Fitting a minibinder to a bacterial OB fold

The starting design is an 82-residue minibinder that lays a helix across an OB-fold domain-containing protein from Actinomycetota and pairs one of its strands with a target strand. All structures and outcomes here are computed predictions, untested at the bench.

The target sequence: MWFTVEDDLTYLVGSRCADCGAYFFPPVAGGCRNPRCDGQDLQETRLSRRGTVWSYTNACYPPPAPFVAAEPYVPVTLAAVALAEEGLVVLGQVKDLTVDDLEVGMELELTSGPLADGPLVWMWGAAS

The starting binder: GKVTLNVGGKEYEIEAEDAPKVARELLIMLSMISPDSILVIDLNGEQVEAKKDDYESLKRFVEENFSDPDDPEEIYEWLFLQ

In silico complex, binder last:
């Protein structure tokens, strides 16, 4: 599981190397992926819930199969969000905002919701 | 060192140590957009809108600076099918 929801707060779950402190997302199995480290002790860790927009776009094409696009297809807003503490950039869908609502450096916050009538998924959302 | 990226007729200098990260993000974004998409990027703290005419320059930057591409279809599955 790459995310959890506790008390209505959404958290991404990544890995952190106990030897060098590097973070990874999605979580990493096996040894540390830092090329300067041969550590083997990767701990699950919750990542920062807020970050700042590095880039954003509207995906005007539906995702490839097996994704079933809505009819009519509505472009999905995507944002690559920088997590400063972790040194990570995490790409995700953006809930309820469009490209007209976004700007570089804007703070976004993790949230979750059902994908259409399907399973719970994590997304970036407006920061409270 | 530094490498350069042209967008909107301007040259932006990117630290060579950061160029692979920028290239990875651009590869992913370029795989998801059409000519009608709006793509906005942070280049050195500046909000830069990439137009259709800039996409070849972005692709060239990616080819020159990225050594380990991820499969864009796996990223789509991760984002949408979780």
């Amino acid at each position: 599981m790459w995310f959890t929801v506790e008390d209505d707060l959404t958290y991404l779950v990544g890995s952190r190397c106990a030897d060098c402190g590097a973070y990874f997302f999605p979580p990493v199995a096996g040894g540390c992926r830092n090329p300067r480290c041969d550590g083997q002790d990767l701990q699950e860790t919750r990542l920062s819930r807020r970050g700042t927009v590095w880039s954003y776009t509207n995906a005007c094409y539906p995702p490839p199969a097996p994704f079933v696009a809505a009819e009519p297809y509505v472009p999905v807003t995507l944002a690559a969000v920088a997590l400063a503490e972790e040194g990570l950039v995490v790409l995700g869908q953006v809930k309820d905002l469009t490209v007209d609502d976004l700007e570089v450096g804007m703070e976004l916050e993790l949230t979750s919701g059902p994908l259409a009538d399907g399973p719970l998924v994590w997304m970036w959302g407006a920061a409270s | 060192g530094k490498v350069t990226l042209n967008v909107g007729g301007k040259e932006y200098e990117i630290e060579a140590e950061d160029a692979p990260k920028v290239a990875r993000e651009l590869l992913i974004m370029l795989s998801m957009i059409s000519p009608d998409s709006i793509l906005v990027i942070d280049l050195n703290g500046e909000q830069v809108e990439a137009k259709k005419d800039d996409y070849e320059s972005l692709k060239r930057f990616v080819e020159e600076n990225f050594s380990d591409p991820d499969d864009p279809e796996e990223i789509y599955e991760w984002l949408f099918l979780q």

On the binder's first helix, Met29 and Met32 meet the target's Leu91. Along the paired strand, binder Val40 and Asp42 make backbone hydrogen bonds with target Tyr56 and Trp54. Each round makes swaps in the best binder so far, the parent.

Is Glu77Arg + Leu81Gly, at two positions with no lasting target contact, an improvement? Yes, a large one is predicted, and this becomes the parent. The binder shifts, with Gly81 grazing the target's Leu115, Pro119 and Val121, and Ile28 reaching target Leu91. A small, flexible glycine may let the tail settle closer, though either swap could be responsible.

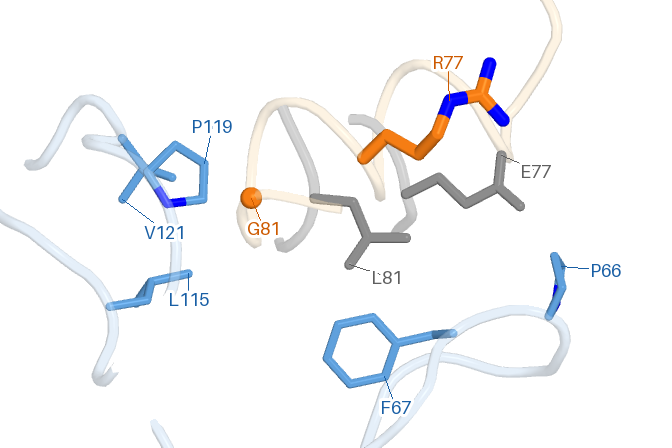
Glu77Arg + Leu81Gly, old side chains gray and new orange, with target Leu115, Pro119 and Val121 in blue. Each close-up shows one of several predicted models, with close polar atoms joined by dashes; some don't hold up in repeat predictions, and the text doesn't count them.

Is Arg24Asn + Asp42Asn expected to hold the target more firmly? Arg24 hydrogen-bonds to the backbone of target Phe25, while Asp42 sits against target Trp54 and Val104. Yes, the predicted hold is firmer, and both swaps stay. Asn24 has no steady partner and Asn42 keeps the old contacts, so the contacts leave the gain unexplained.

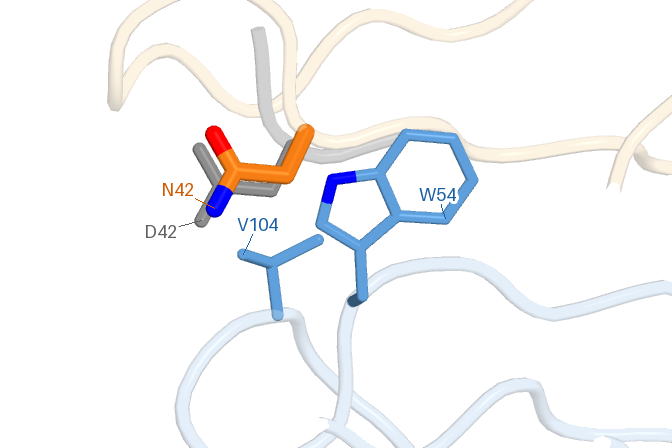
Asp42Asn beside target Trp54 and Val104.

Should Ile75Gln + Phe80Lys go forward? On the binder's third helix, Ile75 touches target Trp2, and Phe80 nestles among target Pro63, Phe67, Val76, Leu78 and Gln93. No, predicted binding suffers badly. Gln75 only brushes target Leu91, and Lys80 ends up at target Trp2. A charged lysine probably suits the ring's largely oily pocket poorly.

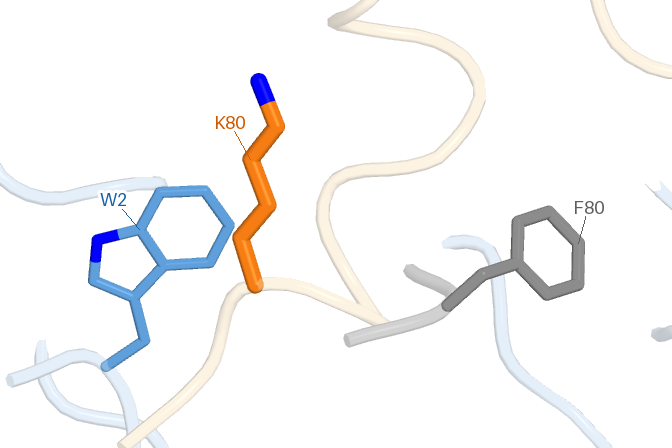
Phe80Lys with target Trp2, the old binder overlaid on the new pose.

Does Glu73Ile + Leu79Asn improve on the parent? Glu73 rests on target Pro66, and Leu79 against target Leu91 and Trp122. No, it is a large predicted step backward. Ile73 loses contact and Asn79 retains only Trp122, suggesting that a polar amide cannot replace leucine between these hydrophobic groups.

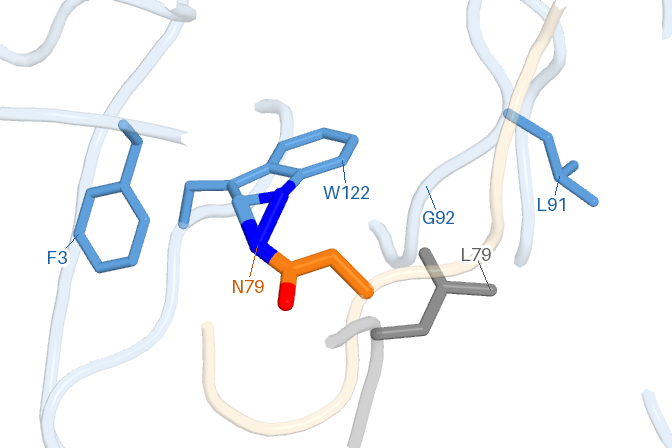
Leu79Asn with target Leu91 and Trp122.

Would Trp78Glu + Leu79Glu tighten the predicted grip? It replaces that same leucine and a tryptophan touching target Met1, Trp2, Phe3 and Trp122. No, the modelled grip is far weaker. Glu78 moves to target Pro26, while Glu79 hydrogen-bonds to the backbone of target Leu91 but loses Trp122. Two charges on this greasy surface are probably costly to strip of water.

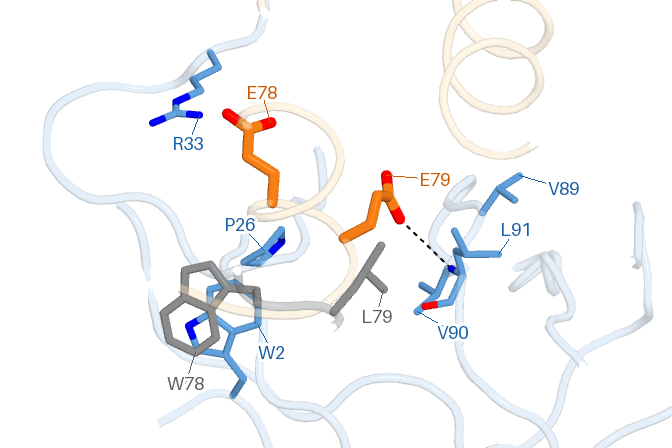
Trp78Glu + Leu79Glu with target Trp2, Pro26 and Leu91, the old binder overlaid on the new pose.

Is Glu73Trp + Phe80Met worth keeping, given that the old residues meet target Pro66 and the Phe67 pocket? No, it is expected to undermine binding severely. Neither newcomer finds a steady contact. Methionine is oily too, so the pocket may also need a ring's flat shape.

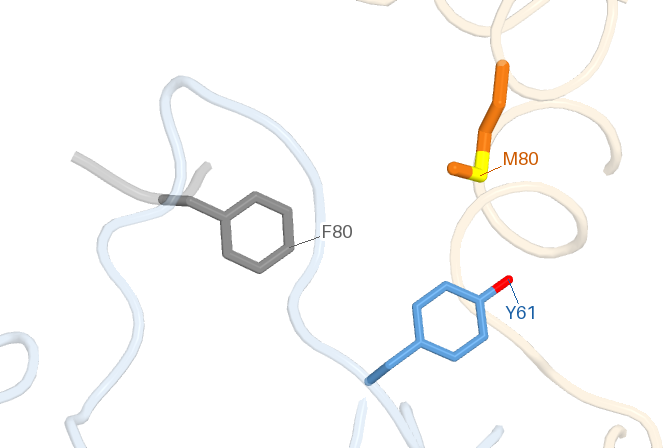
Phe80Met with target Tyr61, the old binder overlaid on the new pose.

Is Glu25Asn + Trp78Gln a step forward? Glu25 leans on target Val89, and Trp78 covers the target's first residues and Trp122. Yes, predicted binding improves, making this the parent. Asn25 just skims Val89, Gln78 keeps target Trp2 and Trp122, and binder Lys21 gains a hydrogen bond to the backbone of target Gly87. Removing the nearby negative charge may free that lysine, but the swaps cannot be separated.

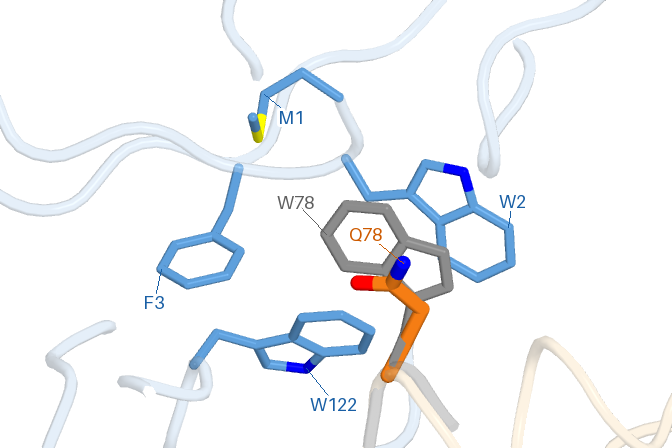
Trp78Gln with target Met1, Trp2, Phe3 and Trp122.

Is Met32Phe + Phe80Tyr predicted to bind more firmly? Phe80 occupies its pocket, while Met32 touches target Ala59, Pro62, Pro63 and Leu78 and pairs its backbone with target Cys60 and Tyr61. No, the modelled hold is less firm. Phe32 lies against target Leu78 and Leu91 without those backbone bonds, and Tyr80 touches target Pro63 and Leu115 but loses Phe67. Both may be too bulky for the original fit.

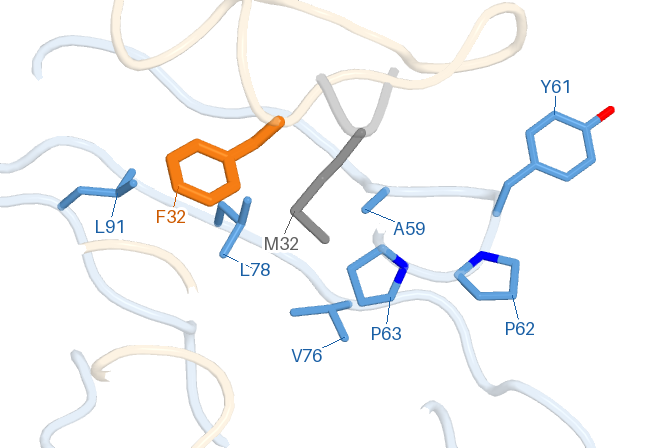
Met32Phe with target Ala59, Pro62, Pro63, Leu78 and Leu91.

Should Glu73Asp + Glu74Arg, replacing glutamates on target Pro66 and Trp2 respectively, enter the next round? No, computed binding falls. Arg74 still touches Trp2, but Asp73 loses Pro66, perhaps because it is shorter. Binder Met32 also gives up its backbone bonds.

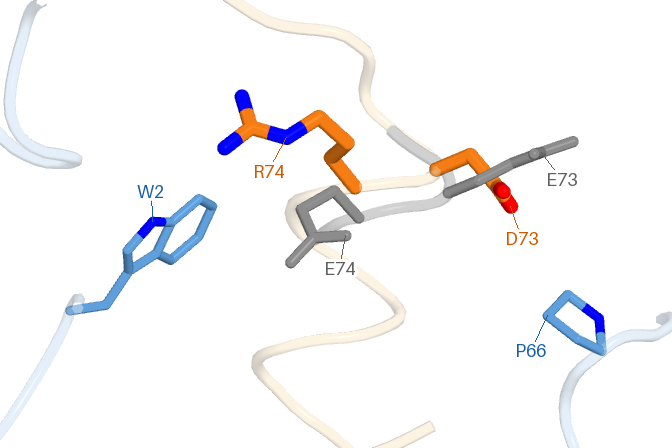
Glu73Asp + Glu74Arg with target Trp2 and Pro66.

Does Ile75Met + Phe80Gly beat the parent, whose residues here meet target Trp2 and the Phe67 pocket? No, the prediction is far worse. Met75 loses contact, and Gly80 merely skirts Phe67 and nearby target residues. Glycine has no side chain to fill the pocket, a likely contributor.

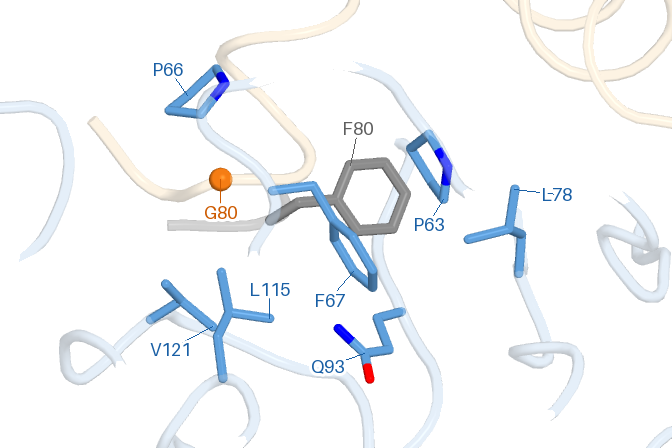
Phe80Gly with target Pro63, Phe67, Leu78 and Gln93.

Is the modelled hold firmer with Val40Thr + Glu74Tyr? Val40 lies against target Tyr56, its backbone bonded to that residue and Ser55, and Glu74 touches target Trp2. No, the predicted hold is much looser. Tyr74 adds target Pro26, but Thr40 loses the Ser55 bond and binder Ile38 loses its backbone pairing with target Asn58. Threonine resembles valine in shape, so its hydroxyl may be unsettling the strand.

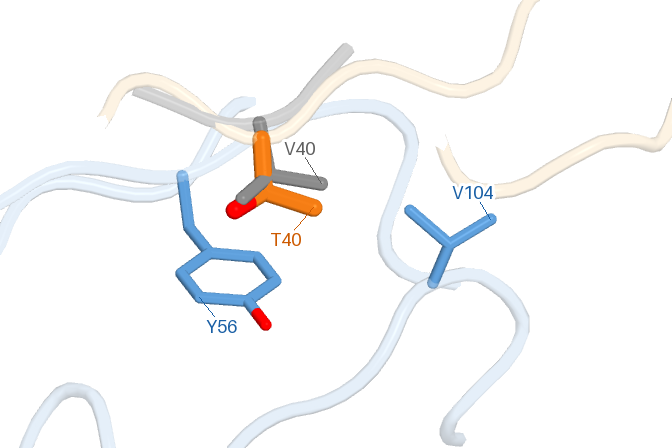
Val40Thr with target Tyr56 and Val104.

Does Val40Ser + Phe80His, changing the residues on target Tyr56 and in the Phe67 pocket, earn a place? No, modelled binding drops sharply. Ser40 keeps the strand contacts, but the binder shifts and His80 lands on target Ala22, Tyr23 and Phe24. Histidine's smaller, more polar ring may anchor the helix poorly.

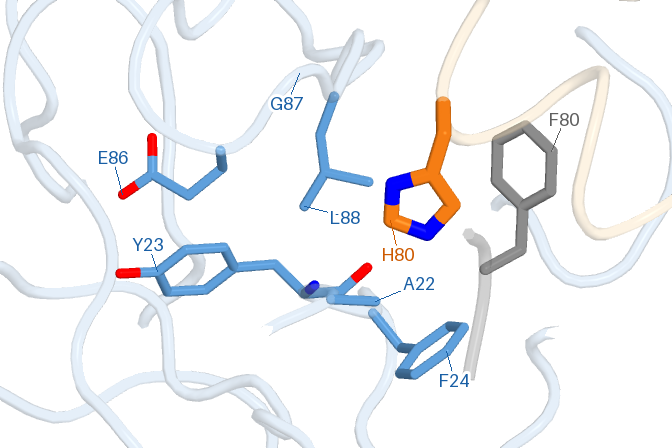
Phe80His with target Ala22, Tyr23 and Phe24, the old binder overlaid on the new pose.

Is Phe80Asn + Gly81Gln an improvement? It replaces the pocket's ring and a glycine grazing target Pro119 and Val121. No, it is a predicted step backward. Asn80 touches target Phe67 and bonds to the backbone of target Val68, while Gln81 meets target Val121 and Trp122. These contacts may only partly repay the loss of the ring.

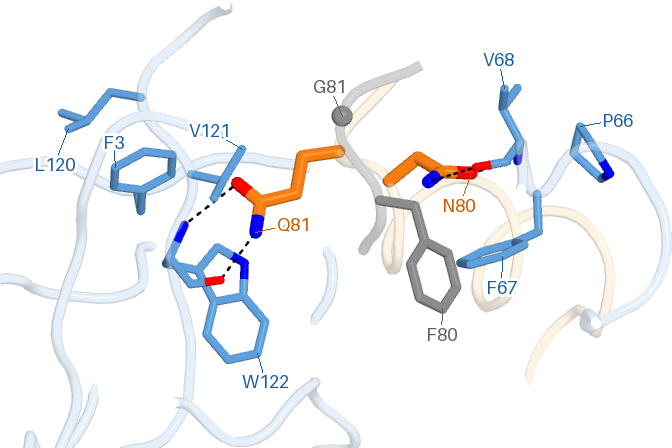
Phe80Asn + Gly81Gln with target Phe67, Val68, Val121 and Trp122.

Does Asp36Gln + Asp70Gln strengthen the predicted grip? Both are in binder loops, Asp36 brushing target Asn58 and Asp70 forming a salt bridge with target Arg33. No, the computed grip is about the same, and the parent stays. Gln36 still brushes Asn58, while Gln70 trades the bridge for target Trp2 and Pro26, plausibly an even exchange.

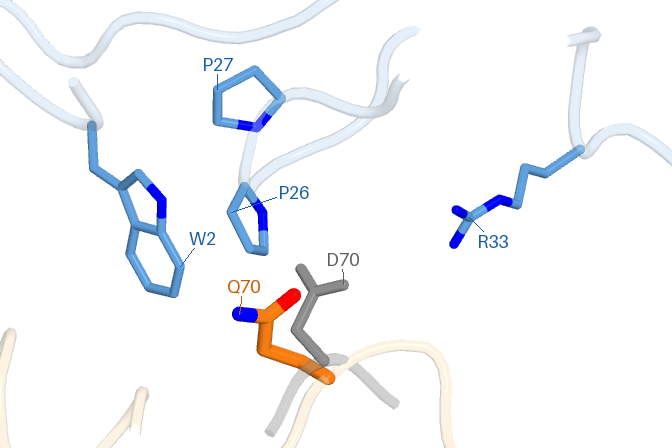
Asp70Gln with target Trp2, Pro26 and Arg33.

Should Ile33Thr + Gln78Phe be carried forward? Ile33 lightly touches target Thr57 and Tyr61, and Gln78 rests against target Trp2 and Trp122. No, it is expected to weaken binding. Thr33 settles on Thr57 and Phe78 meets the same tryptophans. Binder Met29 loses target Ala79, but the contacts offer little other explanation.

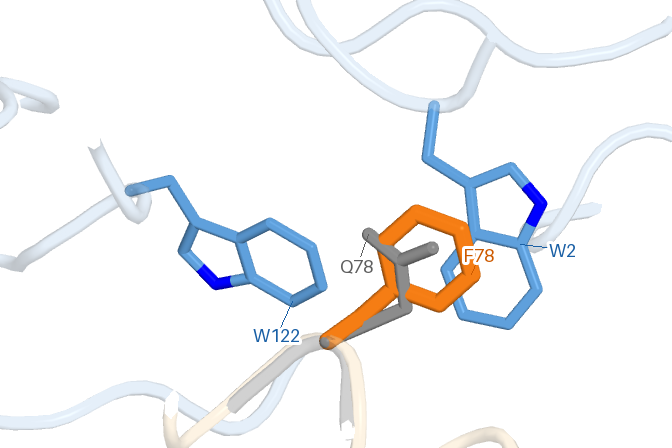
Gln78Phe with target Trp2 and Trp122.

Does Ile33Leu + Gln78Trp, replacing those same two residues, improve on the parent? No, predicted binding is worse. Leu33 makes the same light contacts and Trp78 regains target Met1 and Phe3, but binder Lys21 and Ile38 lose target Gly87 and Val99 respectively. A large ring here may cost some fit elsewhere, though losing Ile33 could equally explain both of these rounds.

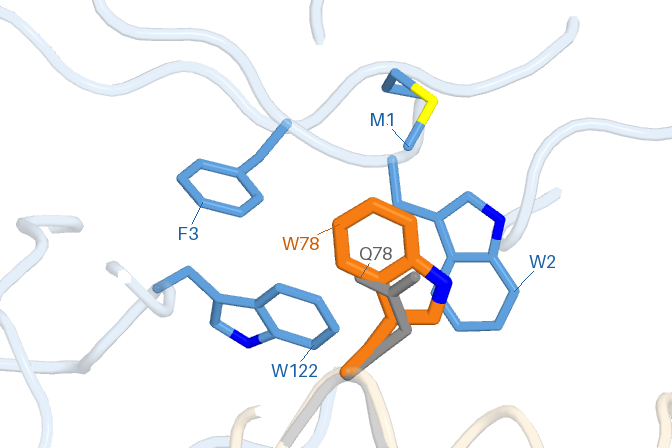
Gln78Trp with target Met1, Trp2, Phe3 and Trp122.

The best design overall carries Arg24Asn + Glu25Asn + Asp42Asn + Glu77Arg + Trp78Gln + Leu81Gly. It is predicted to bind far better than the start, with a confidently modelled interface.

Its sequence: GKVTLNVGGKEYEIEAEDAPKVANNLLIMLSMISPDSILVINLNGEQVEAKKDDYESLKRFVEENFSDPDDPEEIYRQLFGQ

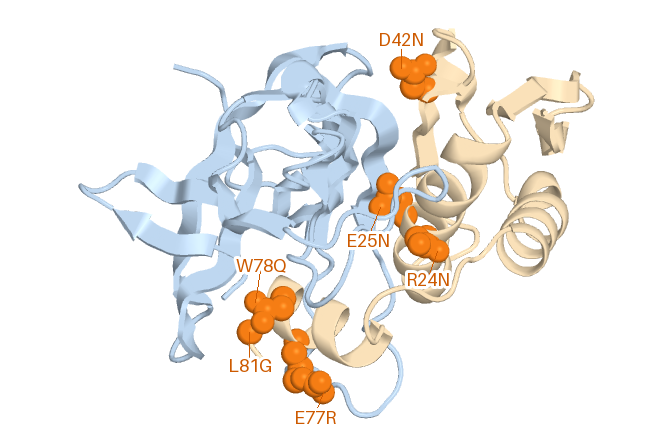
The final complex, target pale blue and binder pale orange, with side chains that differ from the start as orange spheres.

What does this target want? The predictions favor a binder strand, Ile38 to Asn42, paired along target Trp54 to Asn58, with nonpolar valine at 40. Beside it, the first helix spreads flexible Met29 and Met32 over the target's surface around Leu78. The third helix supplies hydrophobic Leu79 for target Leu91 and Trp122, and Phe80 for the pocket at target Pro63 and Phe67. Around these anchors, the favored binder has Glu73, Ile75, neutral Gln78 and tiny Gly81.

Because swaps come in pairs, single-position lessons remain inferences. Still, the predictions argue against polar residues at binder positions 40 and 79, a bulky ring at 32, and every tested replacement for Phe80. They also favor leaving Met29 and Met32 seated, since setbacks repeatedly cost these two contacts even when the swaps lie elsewhere.